Designing a minibinder against a DUF5659 domain

The surface this binder covers is a set of strands and their connecting loops, bordered by a helix, on a DUF5659 domain-containing protein from Candidatus Paceibacterota. The 92-residue minibinder meets it with its first and third helices and a loop. Every structure and binding effect described here is computed, and none is measured.

Target sequence: MRQESSYFTTYDLNLSCTLHTLGFSIEKIERRGNRGLFFFKESSELLAQVDSYFKEQITLKPQAFTNSLKAIKNRLYSSWEDRG

Starting binder sequence: NKLSDDEKLDKAVDILQDFQREIYKRGPAPSGKPEVPVEELKSVLKALGEAVKDSSKAAKEVMEKSILEFSKNIKTDLSEEEIIEIFKKAAQ

Predicted complex (target, then binder):
């Protein structure tokens, strides 16, 4: 039996950082050219926050967001220096 | 050459990211996933194909995977097979 994918995926770094700051785990990041495709386990809770994000209804503490951004950028770009 | 493929992929990713933003601003359908009308999806698939048209086979395959992952996050009347066919035709 083939297992269906249950990921929400996005290239949007700010959306991904927002979701990470709200407590959602980034399951993996795949390099697609010079960009990272972020994979989150799909859930109704995650999809509700994605909707709220694009409707500009999310507020975050600034340092919590910038800590997520720093951690994600380190994860995303540290290994890419060795390519090509 | 690597830079040319990477630039084409970056432009294609910008197109897909912009499209995701547009459809999510409309709000969710009852299914919890944005509904994407067939003609809008066809239009973006053609634009994605055109963006990678002169790239390597490997770069086209990267975009194909991205399109398949994106398609799982929307509700549409196009099958995955039709989605890939439209993209591949435009990417020839």
């Amino acid at each position: 039996m083939r297992q269906e994918s249950s990921y929400f995926t996005t290239y949007d770094l700010n959306l991904s950082c927002t979701l990470h700051t709200l407590g959602f785990s980034i399951e993996k990041i795949e390099r697609r050219g010079n960009r990272g495709l972020f994979f989150f386990k799909e859930s109704s809770e995650l999809l509700a926050q994605v909707d709220s994000y694009f409707k500009e209804q999310i507020t975050l503490k600034p340092q919590a967001f910038t800590n997520s951004l720093k951690a994600i950028k380190n994860r995303l770009y540290s290994s890419w220096e060795d390519r090509g | 050459n690597k830079l040319s493929d990477d630039e084409k992929l970056d432009k294609a990713v910008d197109i897909l990211q912009d499209f995701q933003r547009e459809i999510y601003k409309r709000g969710p359908a009852p299914s919890g996933k944005p509904e994407v009308p067939v003609e809008e999806l066809k239009s973006v698939l053609k634009a994605l194909g055109e963006a990678v048209k002169d790239s390597s086979k490997a770069a086209k395959e990267v975009m194909e995977k991205s399109i398949l992952e994106f398609s799982k996050n929307i509700k549409t009347d196009l099958s995955e097979e039709e989605i890939i066919e439209i993209f591949k035709k435009a990417a020839q």

Each mutant is built on, and compared with, the working design, meaning the best so far. All mutations are in the binder.

How does the S55A, V62A mutant stack up against the starting design? It is predicted to come out ahead, and it becomes the working design. On the third helix, Val62 rests against the target's Arg32, whereas Ala62 hydrogen-bonds to that arginine through its backbone, perhaps because a smaller side chain allows a closer approach. Loop position 55 has no lasting target contact either way, though its share of the gain is unknown.

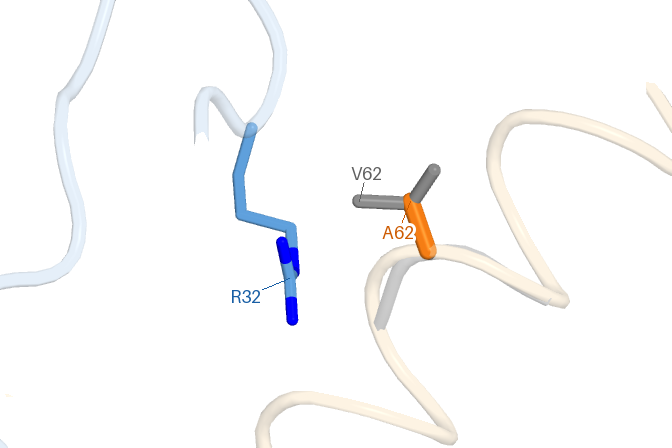
V62A beside the target's Arg32, with the old side chain gray, the new one orange and target residues blue. Throughout, dashed lines are the polar contacts of just the one model drawn; the text goes by what most predictions agree on, which may be fewer bonds.

Do L9S and N73D make the binder stick better? No, predicted binding is far worse. The binder's Asn73, on the third helix, hydrogen-bonds to the target's Tyr7 backbone and Thr9 while lying against Phe8. Aspartate lacks the amide's donor group, loses the Tyr7 bond and brings negative charge near the target's Glu42. On the first helix, Ser9 only grazes the target's Gly33, which leucine leans on.

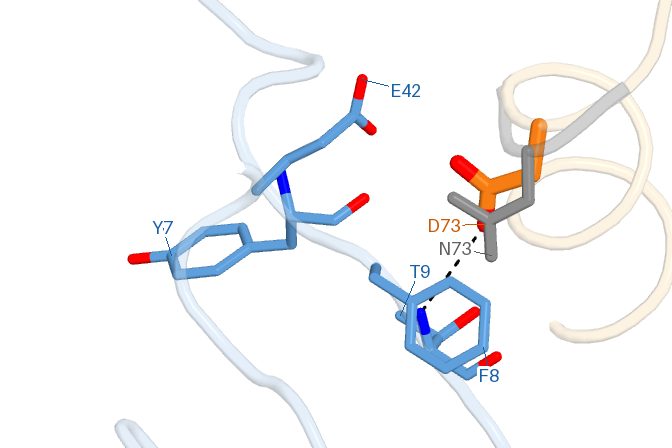
N73D with the target's Tyr7, Phe8, Thr9 and Glu42.

Do G32A and E69D leave binding unchanged? No, it is predicted to go down. The binder's Glu69 lies across the target's Thr9 and Phe39. The shorter aspartate gives up Thr9, touches Leu37 and pairs with Arg32, but sits near the like-charged Glu30. The binder's Ala62 also loses its backbone bond, so the new salt bridge may come at a price. In the loop, Ala32 drops glycine's faint contact with the target's Leu47.

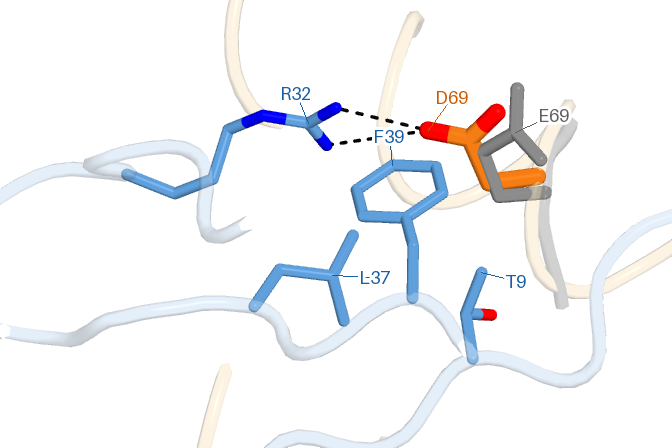
E69D with the target's Thr9, Arg32, Leu37 and Phe39.

How would D6E and K25A change the interaction? They would weaken it, by prediction. Both lie on the first helix, where position 6 only skims the target as either acid. Lys25 rests against the target's Phe54, which alanine hardly reaches, so losing the cover of lysine's long hydrocarbon stem is a plausible cost.

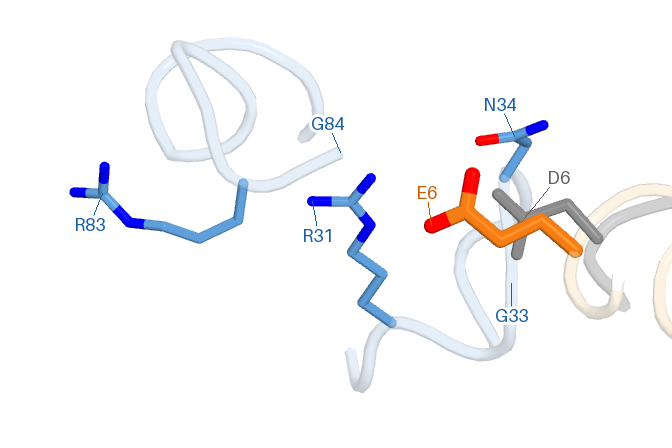
D6E with the target's Arg31, Gly33, Asn34 and Arg83.

Where does the P28E, N73Y mutant stand against the working design? Far behind in predicted binding, and its placement on the target is too uncertain to read contacts from. Glutamate replaces a loop proline that touches the target's Asp51, risking repulsion, while tyrosine puts a large ring where a small amide bonds to the target's strand. Either could be responsible.

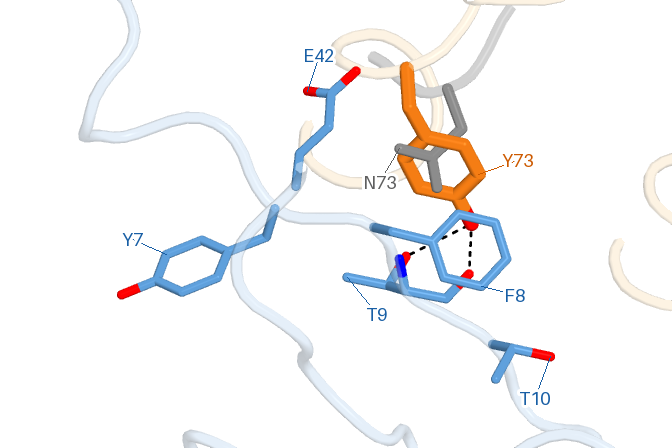
N73Y with the target's Tyr7, Phe8, Thr9, Thr10 and Glu42.

Would D10I and N73Q give a tighter hold? No, the modelled hold is much weaker. On the first helix, Ile10 cannot make aspartate's hydrogen bond to the target's Asn34 and leans on Arg35 instead. Gln73 keeps the target's Phe8 and Thr9 but misses the Tyr7 backbone, suggesting that the amide's reach matters. The salt bridge from the binder's Lys33 to the target's Glu42 disappears too.

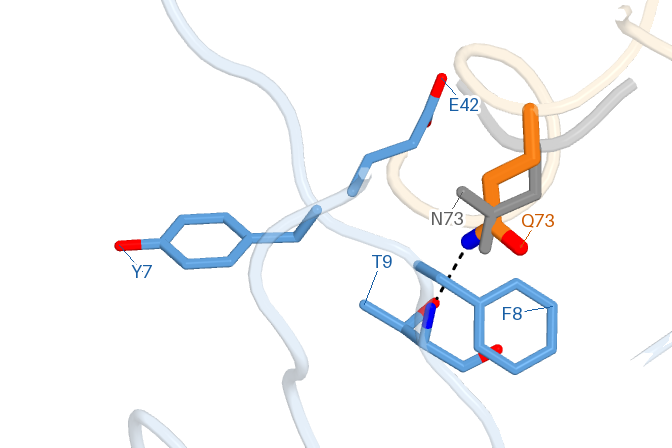
N73Q with the target's Tyr7, Phe8, Thr9 and Glu42.

Does binding stay the same with D10Q and K72T? No, it falls steeply in the prediction. Although polar, Gln10 also trades the bond with the target's Asn34 for contact with Arg35, and the binder's Ala62 loses its backbone bond. Position 72 is marginal to the interface before and after, which makes the loss of Asp10 the likelier cause.

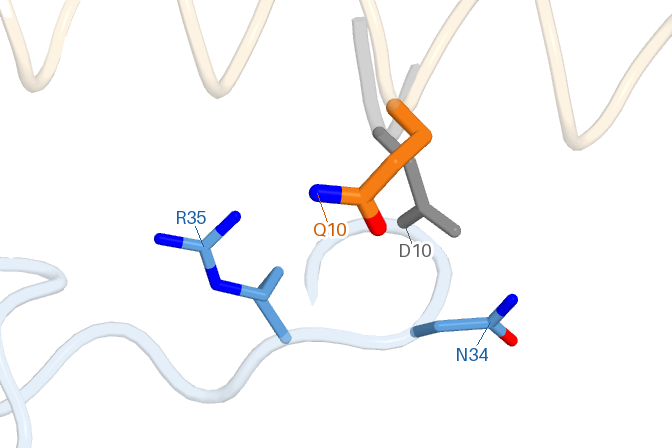
D10Q with the target's Asn34 and Arg35.

What would Q20S and S66I do to the interaction? They are predicted to weaken it greatly, leaving no reliable bound arrangement. In the working design, Gln20 on the first helix hydrogen-bonds to the target's Thr9 backbone and Thr10, and Ser66 on the third bonds to Tyr11 and Arg32. Serine is probably too short for the first job, and isoleucine has no hydroxyl for the second.

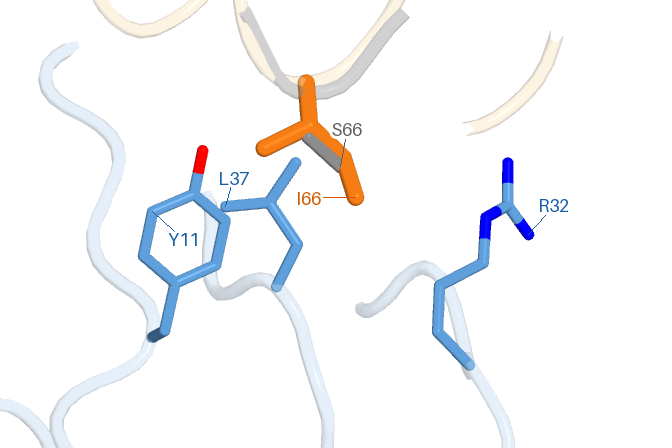
S66I with the target's Tyr11, Arg32 and Leu37.

How does the K25R, K65D mutant compare with the working design? It trails in predicted binding. Arg25 keeps the positive charge but merely brushes the target's Phe54, Lys55 and Glu56, so a second replacement for Lys25 loosens contact with that ring. On the third helix, position 65 only grazes the target's Arg32 either way, though the charge reversal may still count.

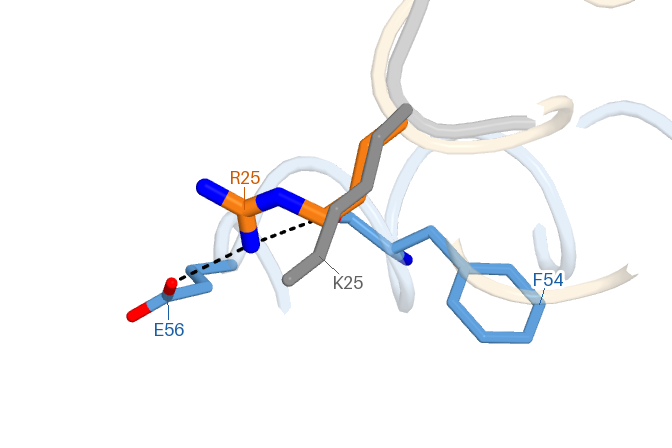
K25R with the target's Phe54 and Glu56.

Do P28V and E35K help the binder stick? Yes, predicted binding improves, and this mutant becomes the working design. Val28 touches the target's Asp51 just as proline does, and position 35 stays clear of the target. Elsewhere, the binder's Asp6 gains a salt bridge to the target's Arg31, and its Lys33 settles against Leu47. The loop may sit differently, but the mutated residues' own contacts do not explain the gain.

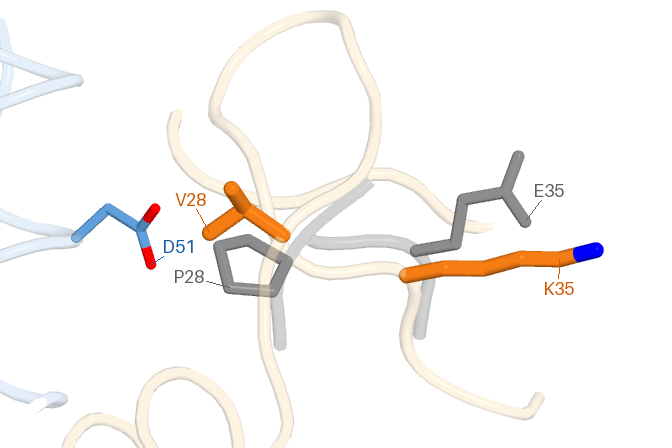
P28V and E35K, with the target's Asp51.

Is binding unchanged by L9E and L16M? No, it is predicted to rise, and both first-helix mutations are carried forward. Glu9 keeps leucine's contacts with the target's Arg32 and Gly33 and adds a hydrogen bond to the Gly33 backbone. Flexible Met16 lies against the target's Tyr11, which leucine scarcely reaches, although the binder's Ser66 now nestles less closely against that ring. Either mutation could supply the benefit.

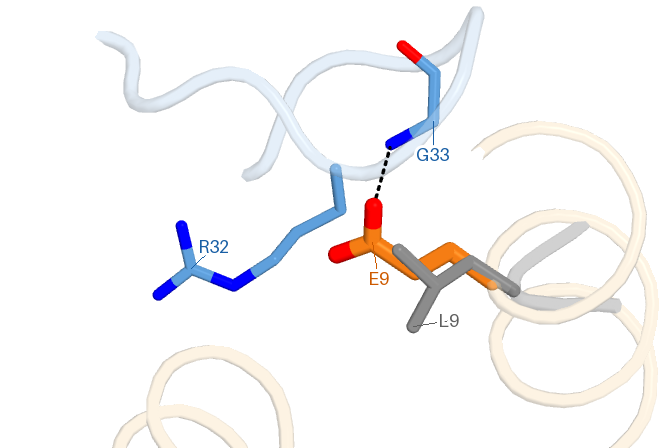
L9E with the target's Arg32 and Gly33.

How would S31D and K65R alter the interaction? They likely wouldn't, as predicted binding is about level, and the working design stays. The binder's Lys65 now bridges to the target's Glu30 while sitting near the like-charged Lys28. Arginine loses both and approaches the target's Arg32, so that bridge seems dispensable. Loop position 31 only skims the target's Leu47 in both designs.

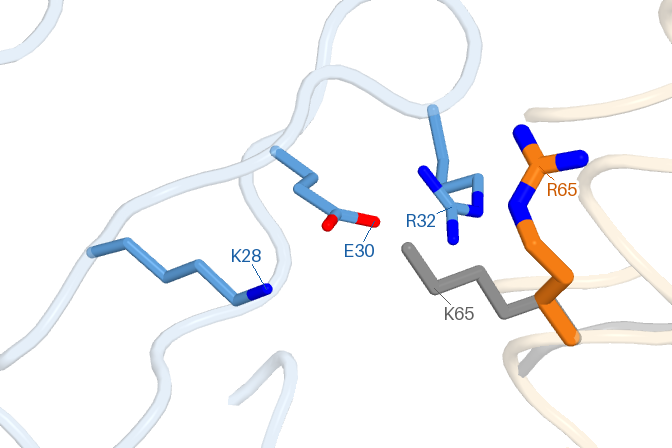
K65R with the target's Lys28, Glu30 and Arg32.

How does the E9L, S66F mutant stack up? It is predicted to fall far behind. Restored Leu9 finds no lasting contact, and Phe66 lies against the target's Tyr11 and Leu37 at the expense of serine's hydrogen bonds. The binder's Asp10 also leaves the target's Asn34 for Arg35, hinting that the bulky ring shifts the whole fit. Since earlier working designs carry Leu9, phenylalanine is the stronger suspect.

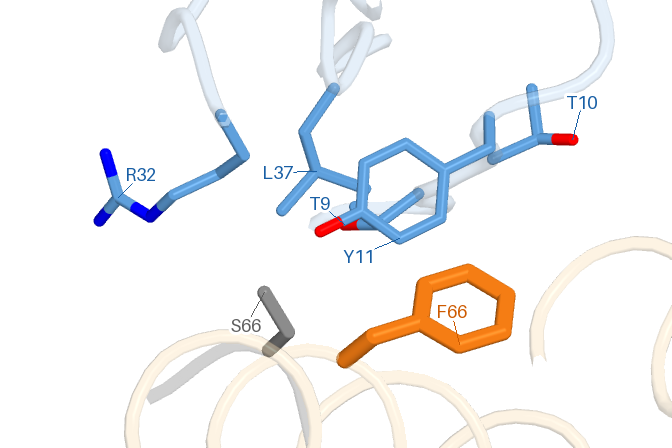
S66F with the target's Thr9, Thr10, Tyr11, Arg32 and Leu37.

Do R21H and A62G strengthen the grip? No, predicted binding stays roughly where it is, and neither is kept. On the first helix, His21 rests against the target's Phe54 as arginine does. Gly62 loses alanine's side-chain contact with the target's Arg32 but retains the backbone hydrogen bond, which may be the more important of the two.

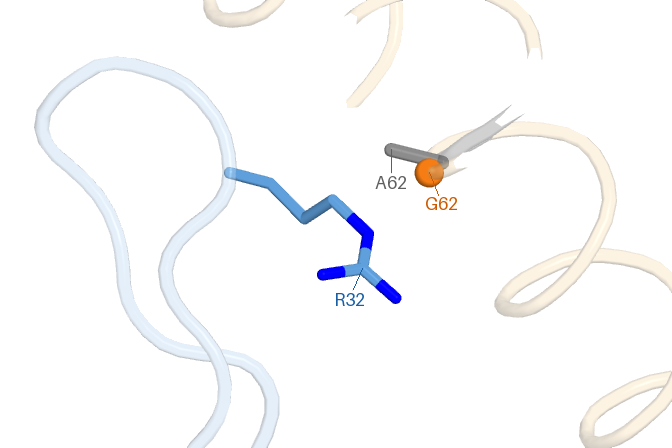
A62G with the target's Arg32.

Do A62W and E69L leave binding as it is? No, computed binding drops. Trp62 spreads over the target's Tyr11 and Arg32 but forfeits the backbone bond, and Leu69 keeps the target's Phe39 while losing Thr9. The binder's Glu9 and Asp10 gain salt bridges to the target's Arg32 and Arg35, but Asp6 and Glu9 part from its Gly33. Extra bulk and charge pairs apparently do not make up for the lost fit.

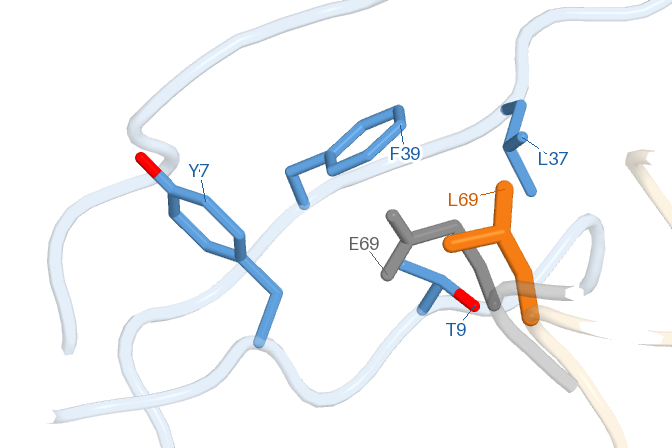
E69L with the target's Tyr7, Thr9, Leu37 and Phe39.

What effect would M16Q and K65Y have? They would sharply weaken predicted binding, with no trustworthy placement of the binder. Glutamine puts a polar amide where methionine meets the target's Tyr11, and tyrosine puts a rigid ring beside the target's charged Lys28 and Glu30. Losing the salt bridge alone seems an unlikely explanation, since the K65R mutant does without it.

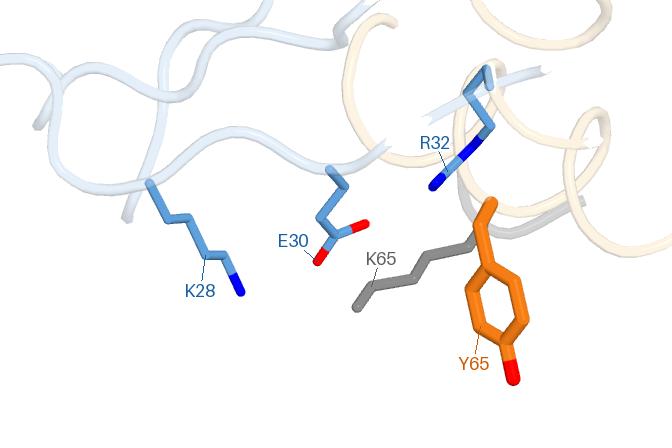
K65Y, laid onto the earlier design's pose, with the target's Lys28, Glu30 and Arg32.

Where does the S31T, M63K mutant stand? Far behind the working design, by prediction. Thr31, like serine, just grazes the target's Leu47, and Met63 on the third helix has only faint target contacts to lose. With Lys63, however, the neighboring Ala62 lets go of the target's Arg32 entirely. The new charge may disturb how this helix sits, but direct contacts explain little of so large a drop.

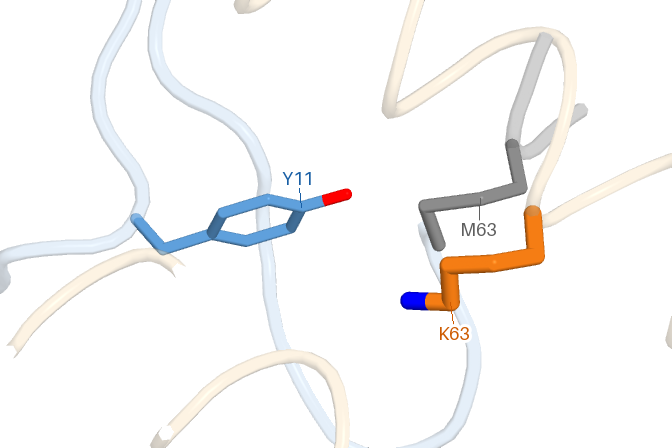
M63K with the target's Tyr11.

Do K72S and N73W make the binder stick better? No, predicted binding is much worse. Position 72 remains peripheral. Trp73 still touches the target's Phe8 and hydrogen-bonds to Thr9, but loses asparagine's bonds to the Tyr7 and Thr9 backbone. Every mutant replacing Asn73 fares far worse, which implicates that residue even though each carries a second mutation.

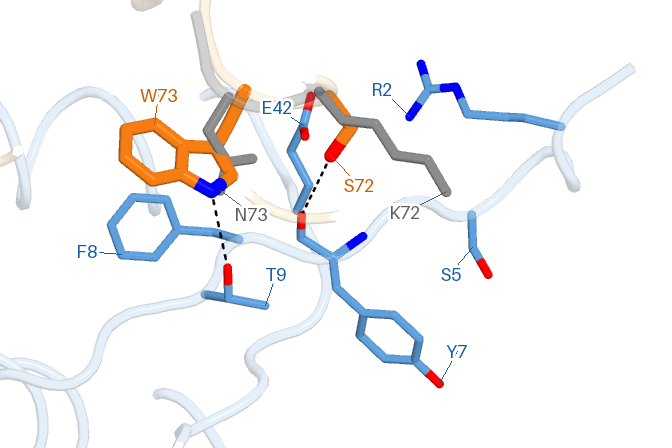
N73W and K72S with the target's Arg2, Ser5, Tyr7, Phe8, Thr9 and Glu42.

The best design overall carries L9E, L16M, P28V, E35K, S55A and V62A. It is predicted to bind far better than the starting design, with a confidently modelled interface.

Final binder sequence: NKLSDDEKEDKAVDIMQDFQREIYKRGVAPSGKPKVPVEELKSVLKALGEAVKDASKAAKEAMEKSILEFSKNIKTDLSEEEIIEIFKKAAQ

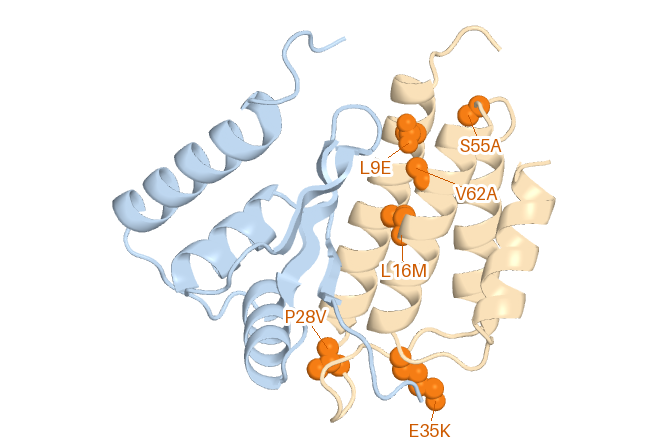
The whole final complex, with the target pale blue, the binder pale orange and side chains that differ from the start as orange spheres.

Although mutations come in pairs and individual roles are inferred, the predictions favor polar side chains of just the right reach. The binder's Asn73 and Gln20 bond to the target's strand from Tyr7 to Thr10, its Ser66 to Tyr11 and Arg32, and its Asp10 to Asn34. Acids suit the target's arginine-rich turn, with the binder's Asp6 pairing with Arg31, Asp14 with Arg35, and Glu9 reaching the Gly33 backbone. Binder position 62 is best kept small, with its backbone bonded to the target's Arg32.

Around these bonds, the predictions favor side chains that cover the target's aromatic rings: the binder's Val13 and Met16 at Tyr11, Glu69 at Phe39, and Tyr24, Lys25 and either arginine or histidine at position 21 around Phe54. They argue against replacing the binder's Asn73 or Asp10, against bulk at 62 or 66, and against trading well-placed hydrogen bonds for extra hydrophobic contact or a new salt bridge.